Reading an antibody interface with the protease Prp

A glutamine on a helix of the target sits between two heavy-chain loops of the starting antibody, hydrogen-bonded to each. The target is the ribosomal processing cysteine protease Prp from Proteinivoraceae, or possibly one domain of it, and the binder is an antibody Fv. Nothing here is measured in a lab: structures and outcomes alike are computed.

Target sequence: MVKVSFKKEKENYVGYEIVGHSGYSQHGEDIVCAAISALAQTTLLGIKKLVTEDLTYDVRSGYLKVTYPKKLTEKQRADVNLLTEAMFLGLREIEKQYEKYLKVSIVSI

Starting design: VH: QVQLQQSGPELVRPGVSVKISCKGSGYIFAYNFMHWVKQSHAESLEWIGVIHPLLESINYNQKFKDKATMTVDISSSTAYLELARLTSEDSAIYYCARNASLGTVIDYWGQGTLVTVSS VL: DIVMTQTPKFLLVSAGDKVTITCKASQSIDDYLTWYQQKPGQSPKLLIYYASNRFAGVPDRFTGSGYGTDFTFTISTVQAEDLAVYFCQQSYGTTWTFGGGTKVEIK

Binder residues carry H: for the heavy chain or L: for the light chain, and unprefixed residues, such as that glutamine, Q41, are the target's. Numbering runs sequentially along each chain and follows no antibody scheme. Each trial mutates the current lead, initially the starting design, and its mutations carry forward only if it ranks better.

What happens when H:L55G + L:Y32N shrinks side chains in CDR-H2 and CDR-L1? Predicted binding is weaker. H:L55 rests against L44, Y57 and V59, whereas glycine offers only a backbone hydrogen bond to Y57. L:Y32 lies against H21, which asparagine hardly reaches. Neighbors gain some contact with the helix, but H:F33 and H:N99 let go of S61. Lost packing is the likely cost, though its split between the mutations is unknown.

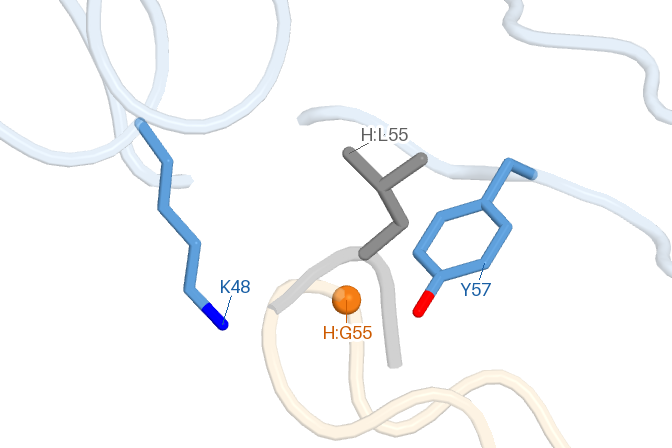
H:L55G near K48 and Y57, with the old binder laid onto the new pose, the old side chain gray, the new residue orange and target residues blue. Here and below, any dashes link polar atoms that lie close in one sampled model; the description keeps to bonds found in a majority of the models.

How does H:F33W + H:L102V fare, with a larger ring in CDR-H1 and a shorter branch in CDR-H3? It underperforms in silico. In the current lead, H:F33 covers V59, R60 and S61, while H:L102 meets I18 and S37 and forms a backbone hydrogen bond with G62. The variant cannot be placed reliably on the target, so its contacts offer no explanation.

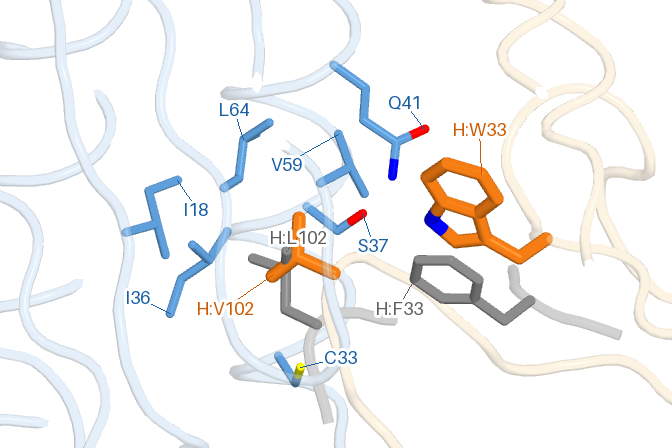
H:L102V and H:F33W with I18, S37, Q41, V59 and nearby target residues.

What does H:Y31F + H:N99D do? The pair is computed to be unfavorable. It removes the hydroxyl from a CDR-H1 tyrosine that hydrogen-bonds to T42, and puts a negative charge on a CDR-H3 residue that hydrogen-bonds to S61. The resulting pose is too uncertain to show what either new side chain does.

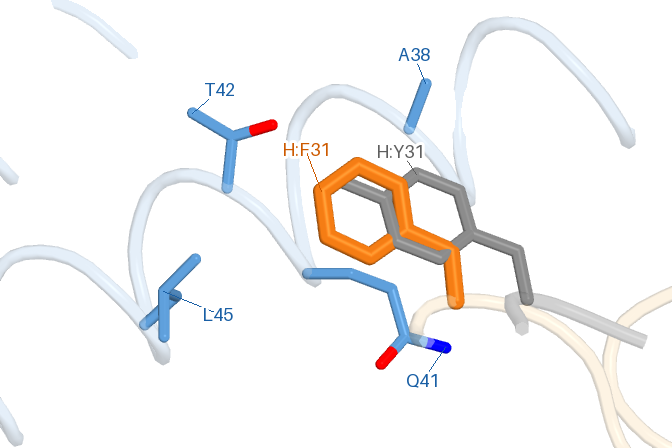
H:Y31F beside A38, Q41, T42 and L45.

How does CDR-L2 respond to L:Y50I + L:F55Y? The design ranks about the same. Isoleucine takes over the tyrosine's contact with H21, and L:55 goes from grazing G28 to having no consistent partner. The pose shifts and gives up hydrogen bonds to V59, G62 and H21, so a lost bond need not mean a lower rank.

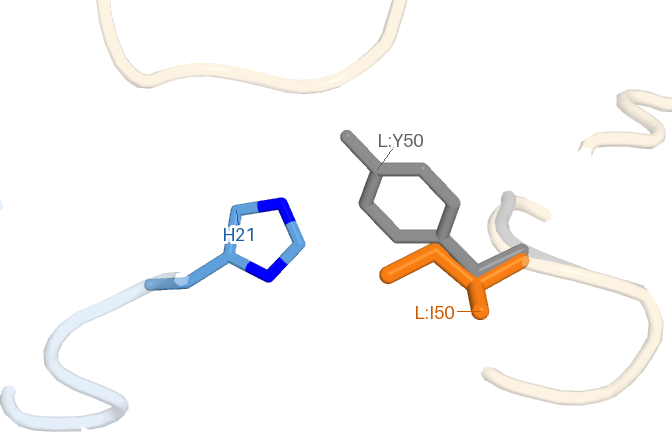
L:Y50I beside H21, with the old binder laid onto the new pose.

What about H:Y31F alone? Predicted binding is essentially unchanged. Phenylalanine loses the hydrogen bond to T42 and the contact with A38, but keeps the backbone bond to Q41 and now leans on that residue. The hydroxyl appears dispensable, although removing it brings no gain.

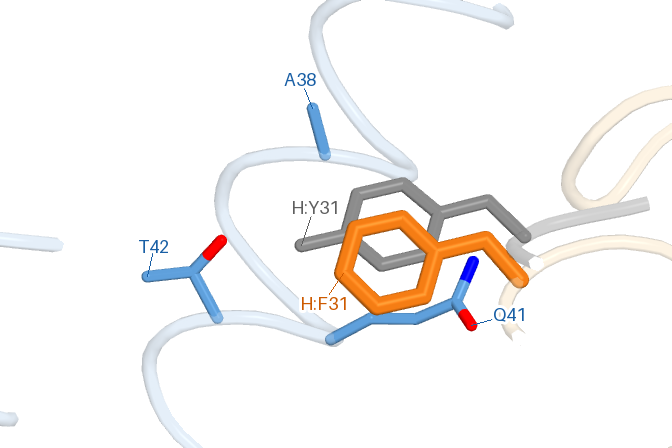
H:Y31F with A38, Q41 and T42.

And if the same mutation comes as part of H:Y31F + H:L55F? This design ranks better and becomes the current lead. H:F31 behaves as it does alone. H:F55 keeps the leucine's contacts with L44, Y57 and V59 and extends to Q41 and L45, while H:H52 and H:S57 close in on V59. Since H:Y31F alone is neutral, the gain probably comes from the larger ring at H:55 covering more of this mostly hydrophobic patch.

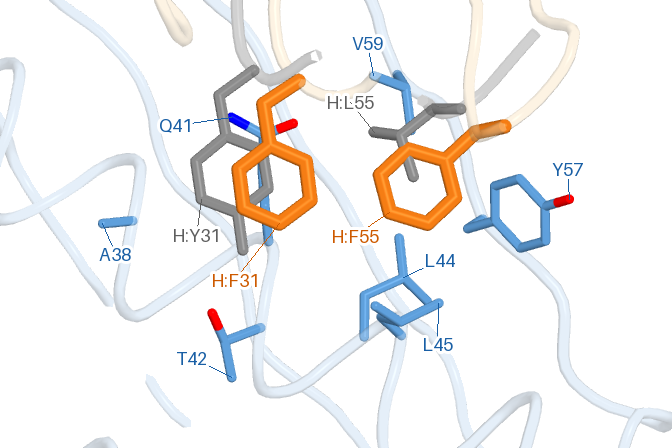
H:L55F and H:Y31F with A38, Q41, T42, L44, L45, Y57 and V59.

What follows from H:S57Y + L:D31N? Predicted binding is far weaker. The tyrosine in CDR-H2 touches V59 as serine does, but the asparagine in CDR-L1 loses the aspartate's hydrogen bond and packing with H21. The binder shifts, gaining contact with Y24 while H:L102 loses its backbone bonds to S37 and G62. The histidine may prefer an acidic partner, or the bulky tyrosine may displace the binder; the trial cannot separate these.

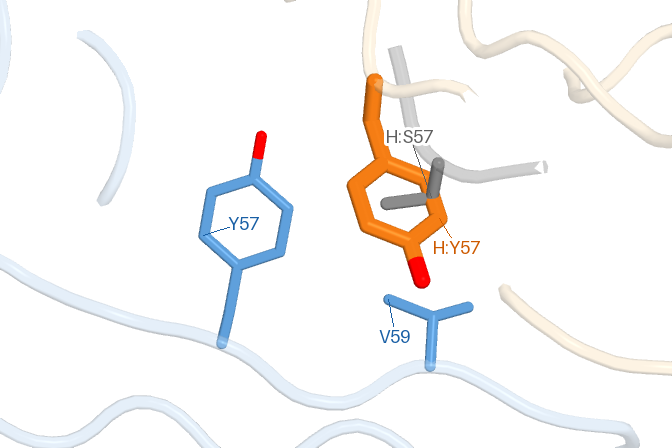
H:S57Y beside the target's Y57 and V59.

What is the effect of the larger side chains in H:N99Y + L:Y50R? They are predicted to weaken binding. Tyrosine gives up the hydrogen bond from H:N99 to S61 and only brushes V59 and G62. Arginine leaves H21 for a glancing contact with V19. The pose moves and H:L102 again loses its backbone bonds, suggesting that one or both replacements fit poorly.

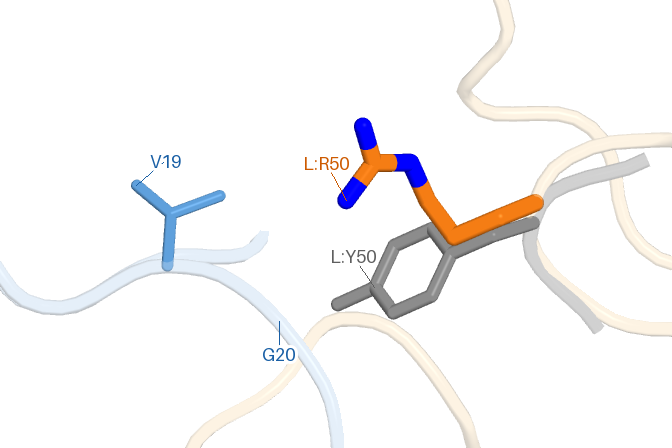
L:Y50R near V19 and G20, with the old binder laid onto the new pose.

How does H:N99D do by itself? It ties with the current lead in silico. Aspartate is close to asparagine in shape and keeps the hydrogen bond to S61, which may be why it is tolerated, although H:L102 rearranges its contacts. H:F31 is present here too, so the earlier result for H:Y31F + H:N99D does not carry over to a design with H:F55.

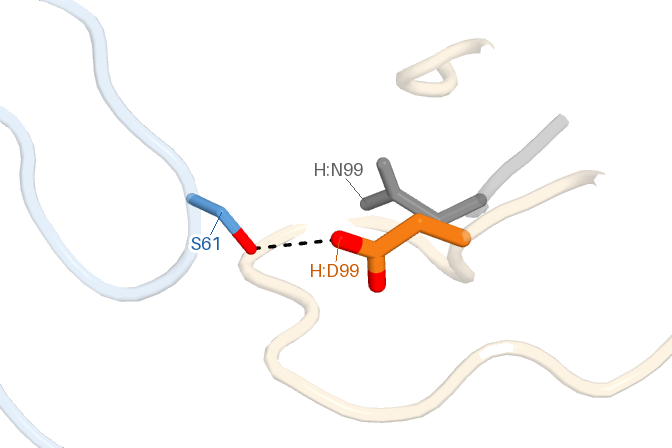
H:N99D beside S61.

What happens when H:S101F puts a ring into CDR-H3? Predicted binding is much stronger, and this becomes the current lead. Serine only skims C33, A34, S37 and Q41. Phenylalanine presses against S37, Q41 and L64, and its backbone hydrogen-bonds with that of G62. As the pose shifts, H:L102 moves off S37 onto V2 and C33, and H:F31 reaches A38. The ring seems to fill space that serine leaves empty, reseating the loop as it does so.

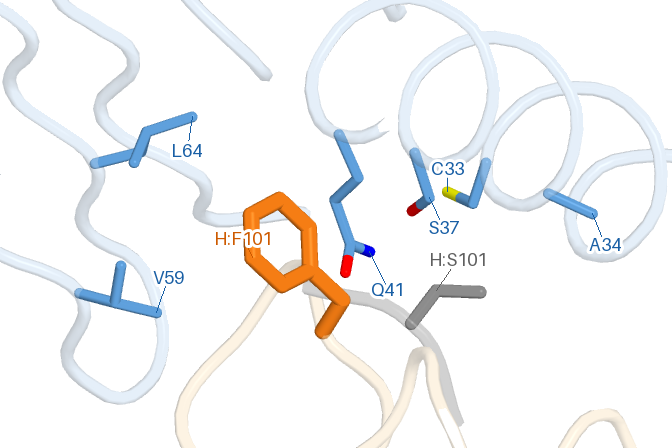
H:S101F among C33, A34, S37, Q41, V59 and L64.

Where does H:S57N + L:Y49E rank? It comes out roughly level with the current lead. Asparagine firms up a faint contact with V59, while glutamate at the framework position L:49 loses the tyrosine's hydrogen bond and packing with S25. Elsewhere, H:L54 gains L45, H:F55 leaves V59 and L:Y32 leaves H21. These gains and losses may offset each other.

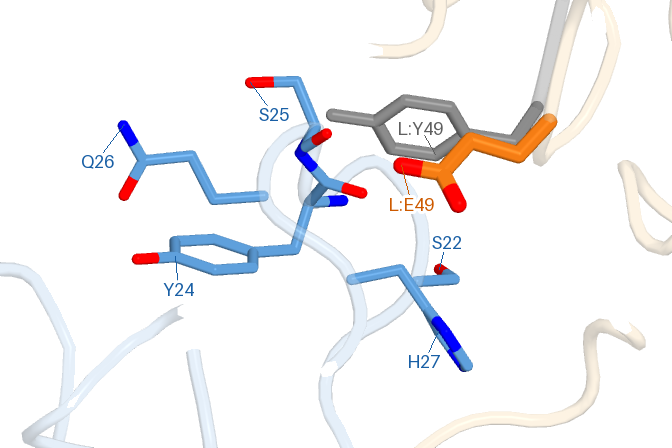
L:Y49E near S22, Y24, S25, Q26 and H27.

What comes of H:V50I + H:T104N? The pair is computed to be neutral. H:50, in CDR-H2, remains almost out of reach of S61. In CDR-H3, asparagine trades the threonine's packing against S61 for a hydrogen bond to its backbone, and H:G103 also bonds to S61. Such bonds may add little because they replace bonds to water.

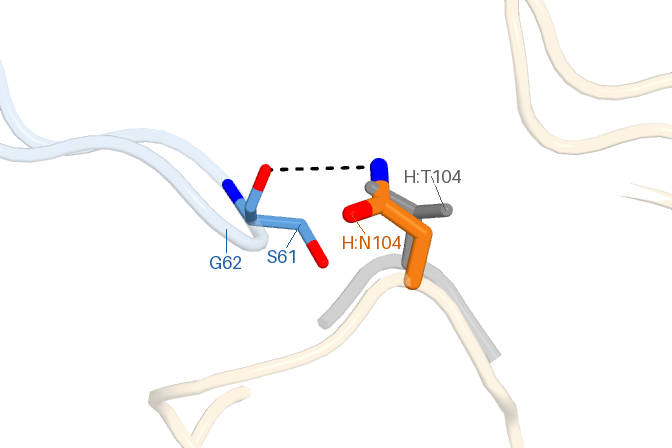
H:T104N with S61 and G62.

What if H:T104K places a positive charge there instead? Predicted binding again holds steady. Lysine lies against S61 just as threonine does. With threonine, asparagine and lysine all giving similar results, this position appears undemanding about the length and charge of a polar side chain.

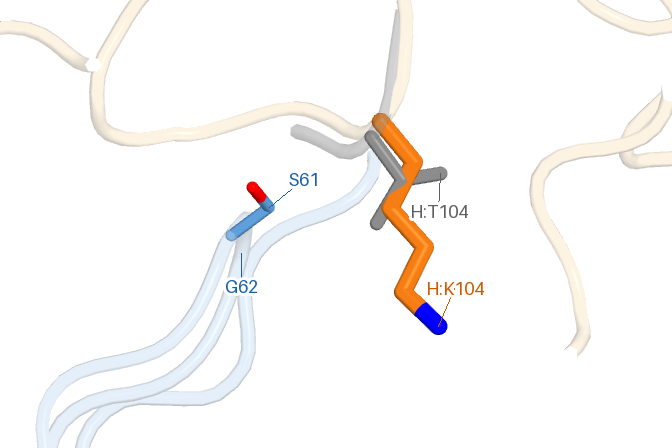
H:T104K with S61 and G62.

How does H:F101N compare with the current lead? It ranks worse. Asparagine touches A34 and S37 but loses Q41, L64 and the backbone bond with G62. The pose shifts, and H:L102 retreats from V2 and C33 to S37, much as when H:101 is serine. A small polar side chain apparently cannot hold the loop where the ring does.

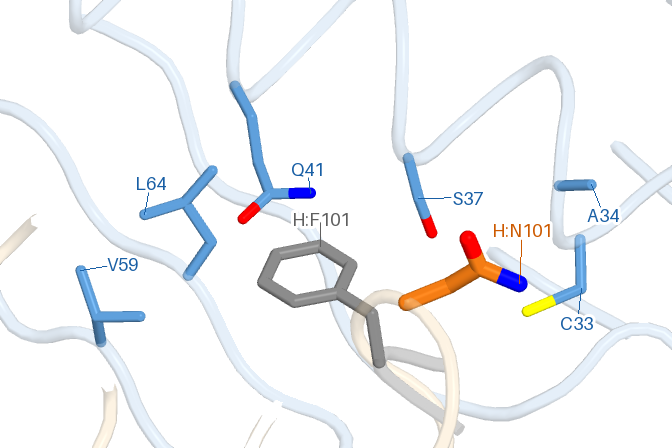
H:F101N among C33, A34, S37, Q41, V59 and L64.

What results from H:F31T + L:Y32H? The design underperforms by a wide margin in silico. Threonine keeps the packing and backbone bond with Q41 but loses A38, while histidine stays against H21 and adds a hydrogen bond to it. These modest changes do not explain so large a drop, and neither mutation can be singled out.

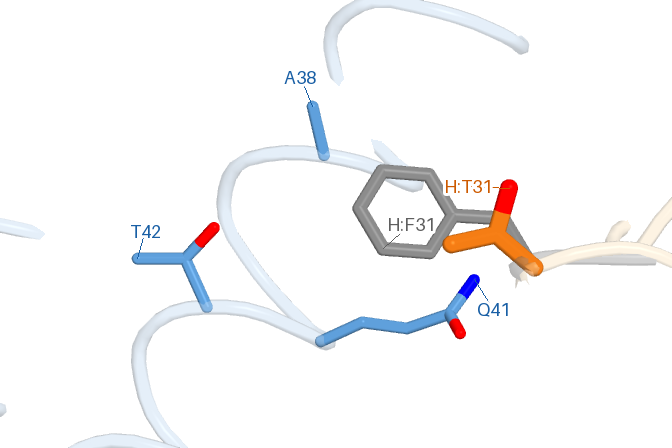
H:F31T beside A38, Q41 and T42.

What does H:F101L, an exchange of one hydrophobic side chain for another, do? It is predicted to weaken binding greatly. Leucine retains S37, Q41 and the backbone bond with G62, but falls short of L64. H:L102 also loses V2, H:F55 loses L45, and H:G103 loses its backbone bond with G62. Hydrophobicity alone seems insufficient: serine, asparagine and leucine all miss L64, which points to the reach and flat shape of phenylalanine.

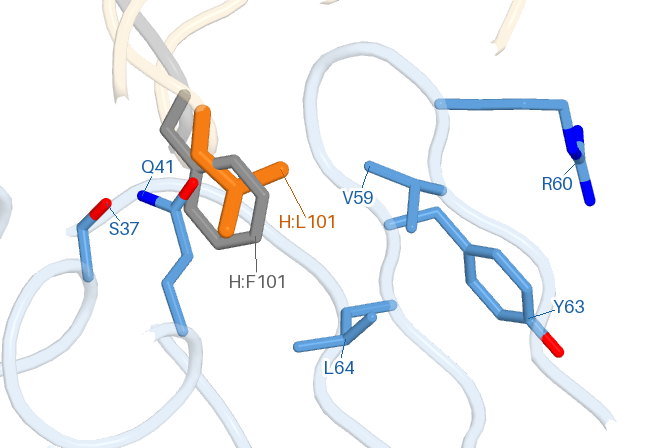
H:F101L with S37, Q41, V59, R60, Y63 and L64.

How do the histidines of H:G103H + L:Y49H fare? They are computed to be favorable, and both pass into the current lead. H:H103 keeps the glycine's backbone bond with G62 and adds a side chain against Y24. L:H49 gives up the tyrosine's contacts with S25 and also settles on Y24. Gathering rings around this loop tyrosine plausibly explains the gain, but the credit belongs to the pair.

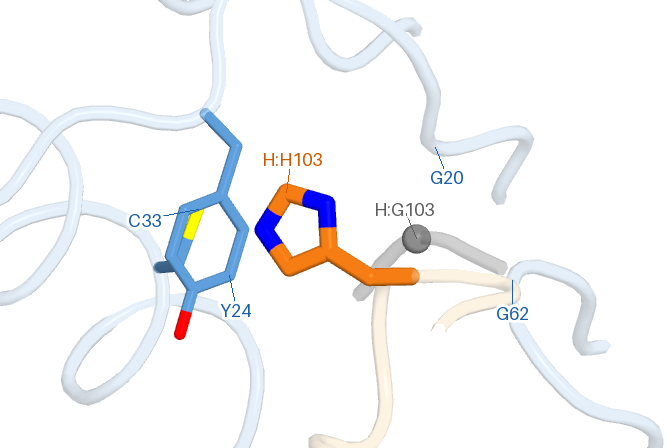
H:G103H with G20, Y24, C33 and G62.

What is the result of H:F33N + H:F55I? The design ranks far worse. Asparagine replaces the ring's broad contact across V59, R60 and S61 with a hydrogen bond to S61. Isoleucine holds L44 and Y57, adding V59 and a backbone bond to Y57, but loses Q41 and L45. H:H103 also loses its bond with G62. The new hydrogen bonds apparently cannot repay the lost aromatic packing, though either mutation could dominate.

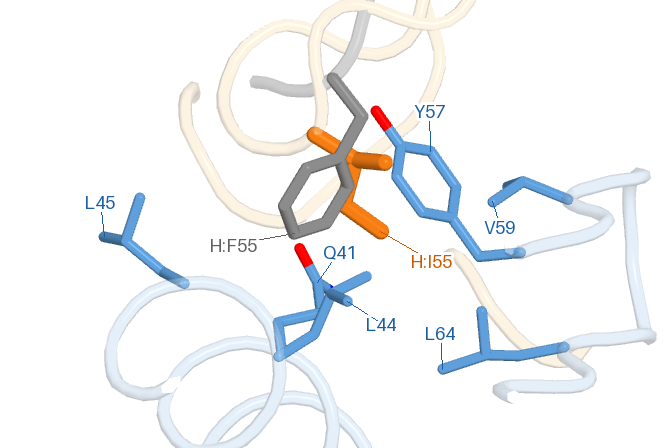
H:F55I with Q41, L44, L45, Y57, V59 and L64.

The best design overall carries H:Y31F + H:L55F + H:S101F + H:G103H + L:Y49H. It ranks far better than the start, and its interface is predicted with confidence.

Final design: VH: QVQLQQSGPELVRPGVSVKISCKGSGYIFAFNFMHWVKQSHAESLEWIGVIHPLFESINYNQKFKDKATMTVDISSSTAYLELARLTSEDSAIYYCARNAFLHTVIDYWGQGTLVTVSS VL: DIVMTQTPKFLLVSAGDKVTITCKASQSIDDYLTWYQQKPGQSPKLLIHYASNRFAGVPDRFTGSGYGTDFTFTISTVQAEDLAVYFCQQSYGTTWTFGGGTKVEIK

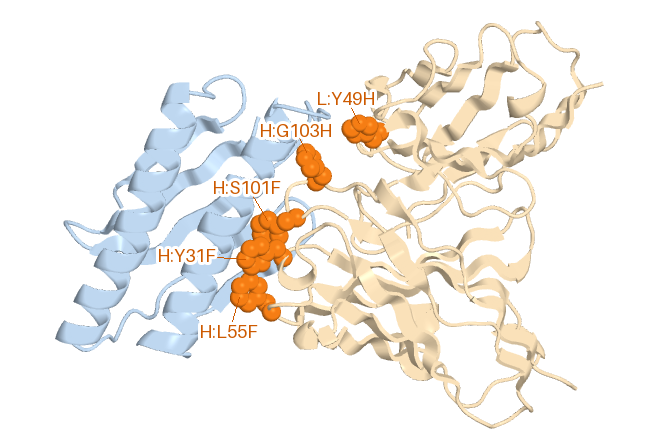
The whole final complex, with the target pale blue, the binder pale orange and side chains that differ from the start as orange spheres.

The predictions favor aromatic side chains around Q41 and the hydrophobic surface beside it. The clearest case is phenylalanine at H:101, which reaches L64 and lets H:L102 lie against V2, C33 and I36. Next comes phenylalanine at H:55, spanning Q41, L44, L45 and Y57. H:31 accepts phenylalanine or tyrosine, with its backbone bonded to Q41, and H:H52, which no trial varies, also bonds to that glutamine.

Along the target's loops, the favored design keeps H:F33 across V59 to S61, backbone bonds from H:101 and H:103 to G62, and histidines at H:103 and L:49 against Y24. A short hydrogen-bonding side chain, asparagine or aspartate, suits H:99, while H:104 tolerates varied polar residues. L:D31, L:Y32 and L:Y50 surround H21, although their individual worth, like that of H:F33, is uncertain because they change only in paired trials.

The predictions argue against smaller side chains at H:101, even a hydrophobic one. With the same caution about pairs, they also disfavor removing the rings at H:31, H:33 and H:55, or putting bulky tyrosines at H:57 and H:99. On this target, giving up broad packing for an extra hydrogen bond is not computed to pay.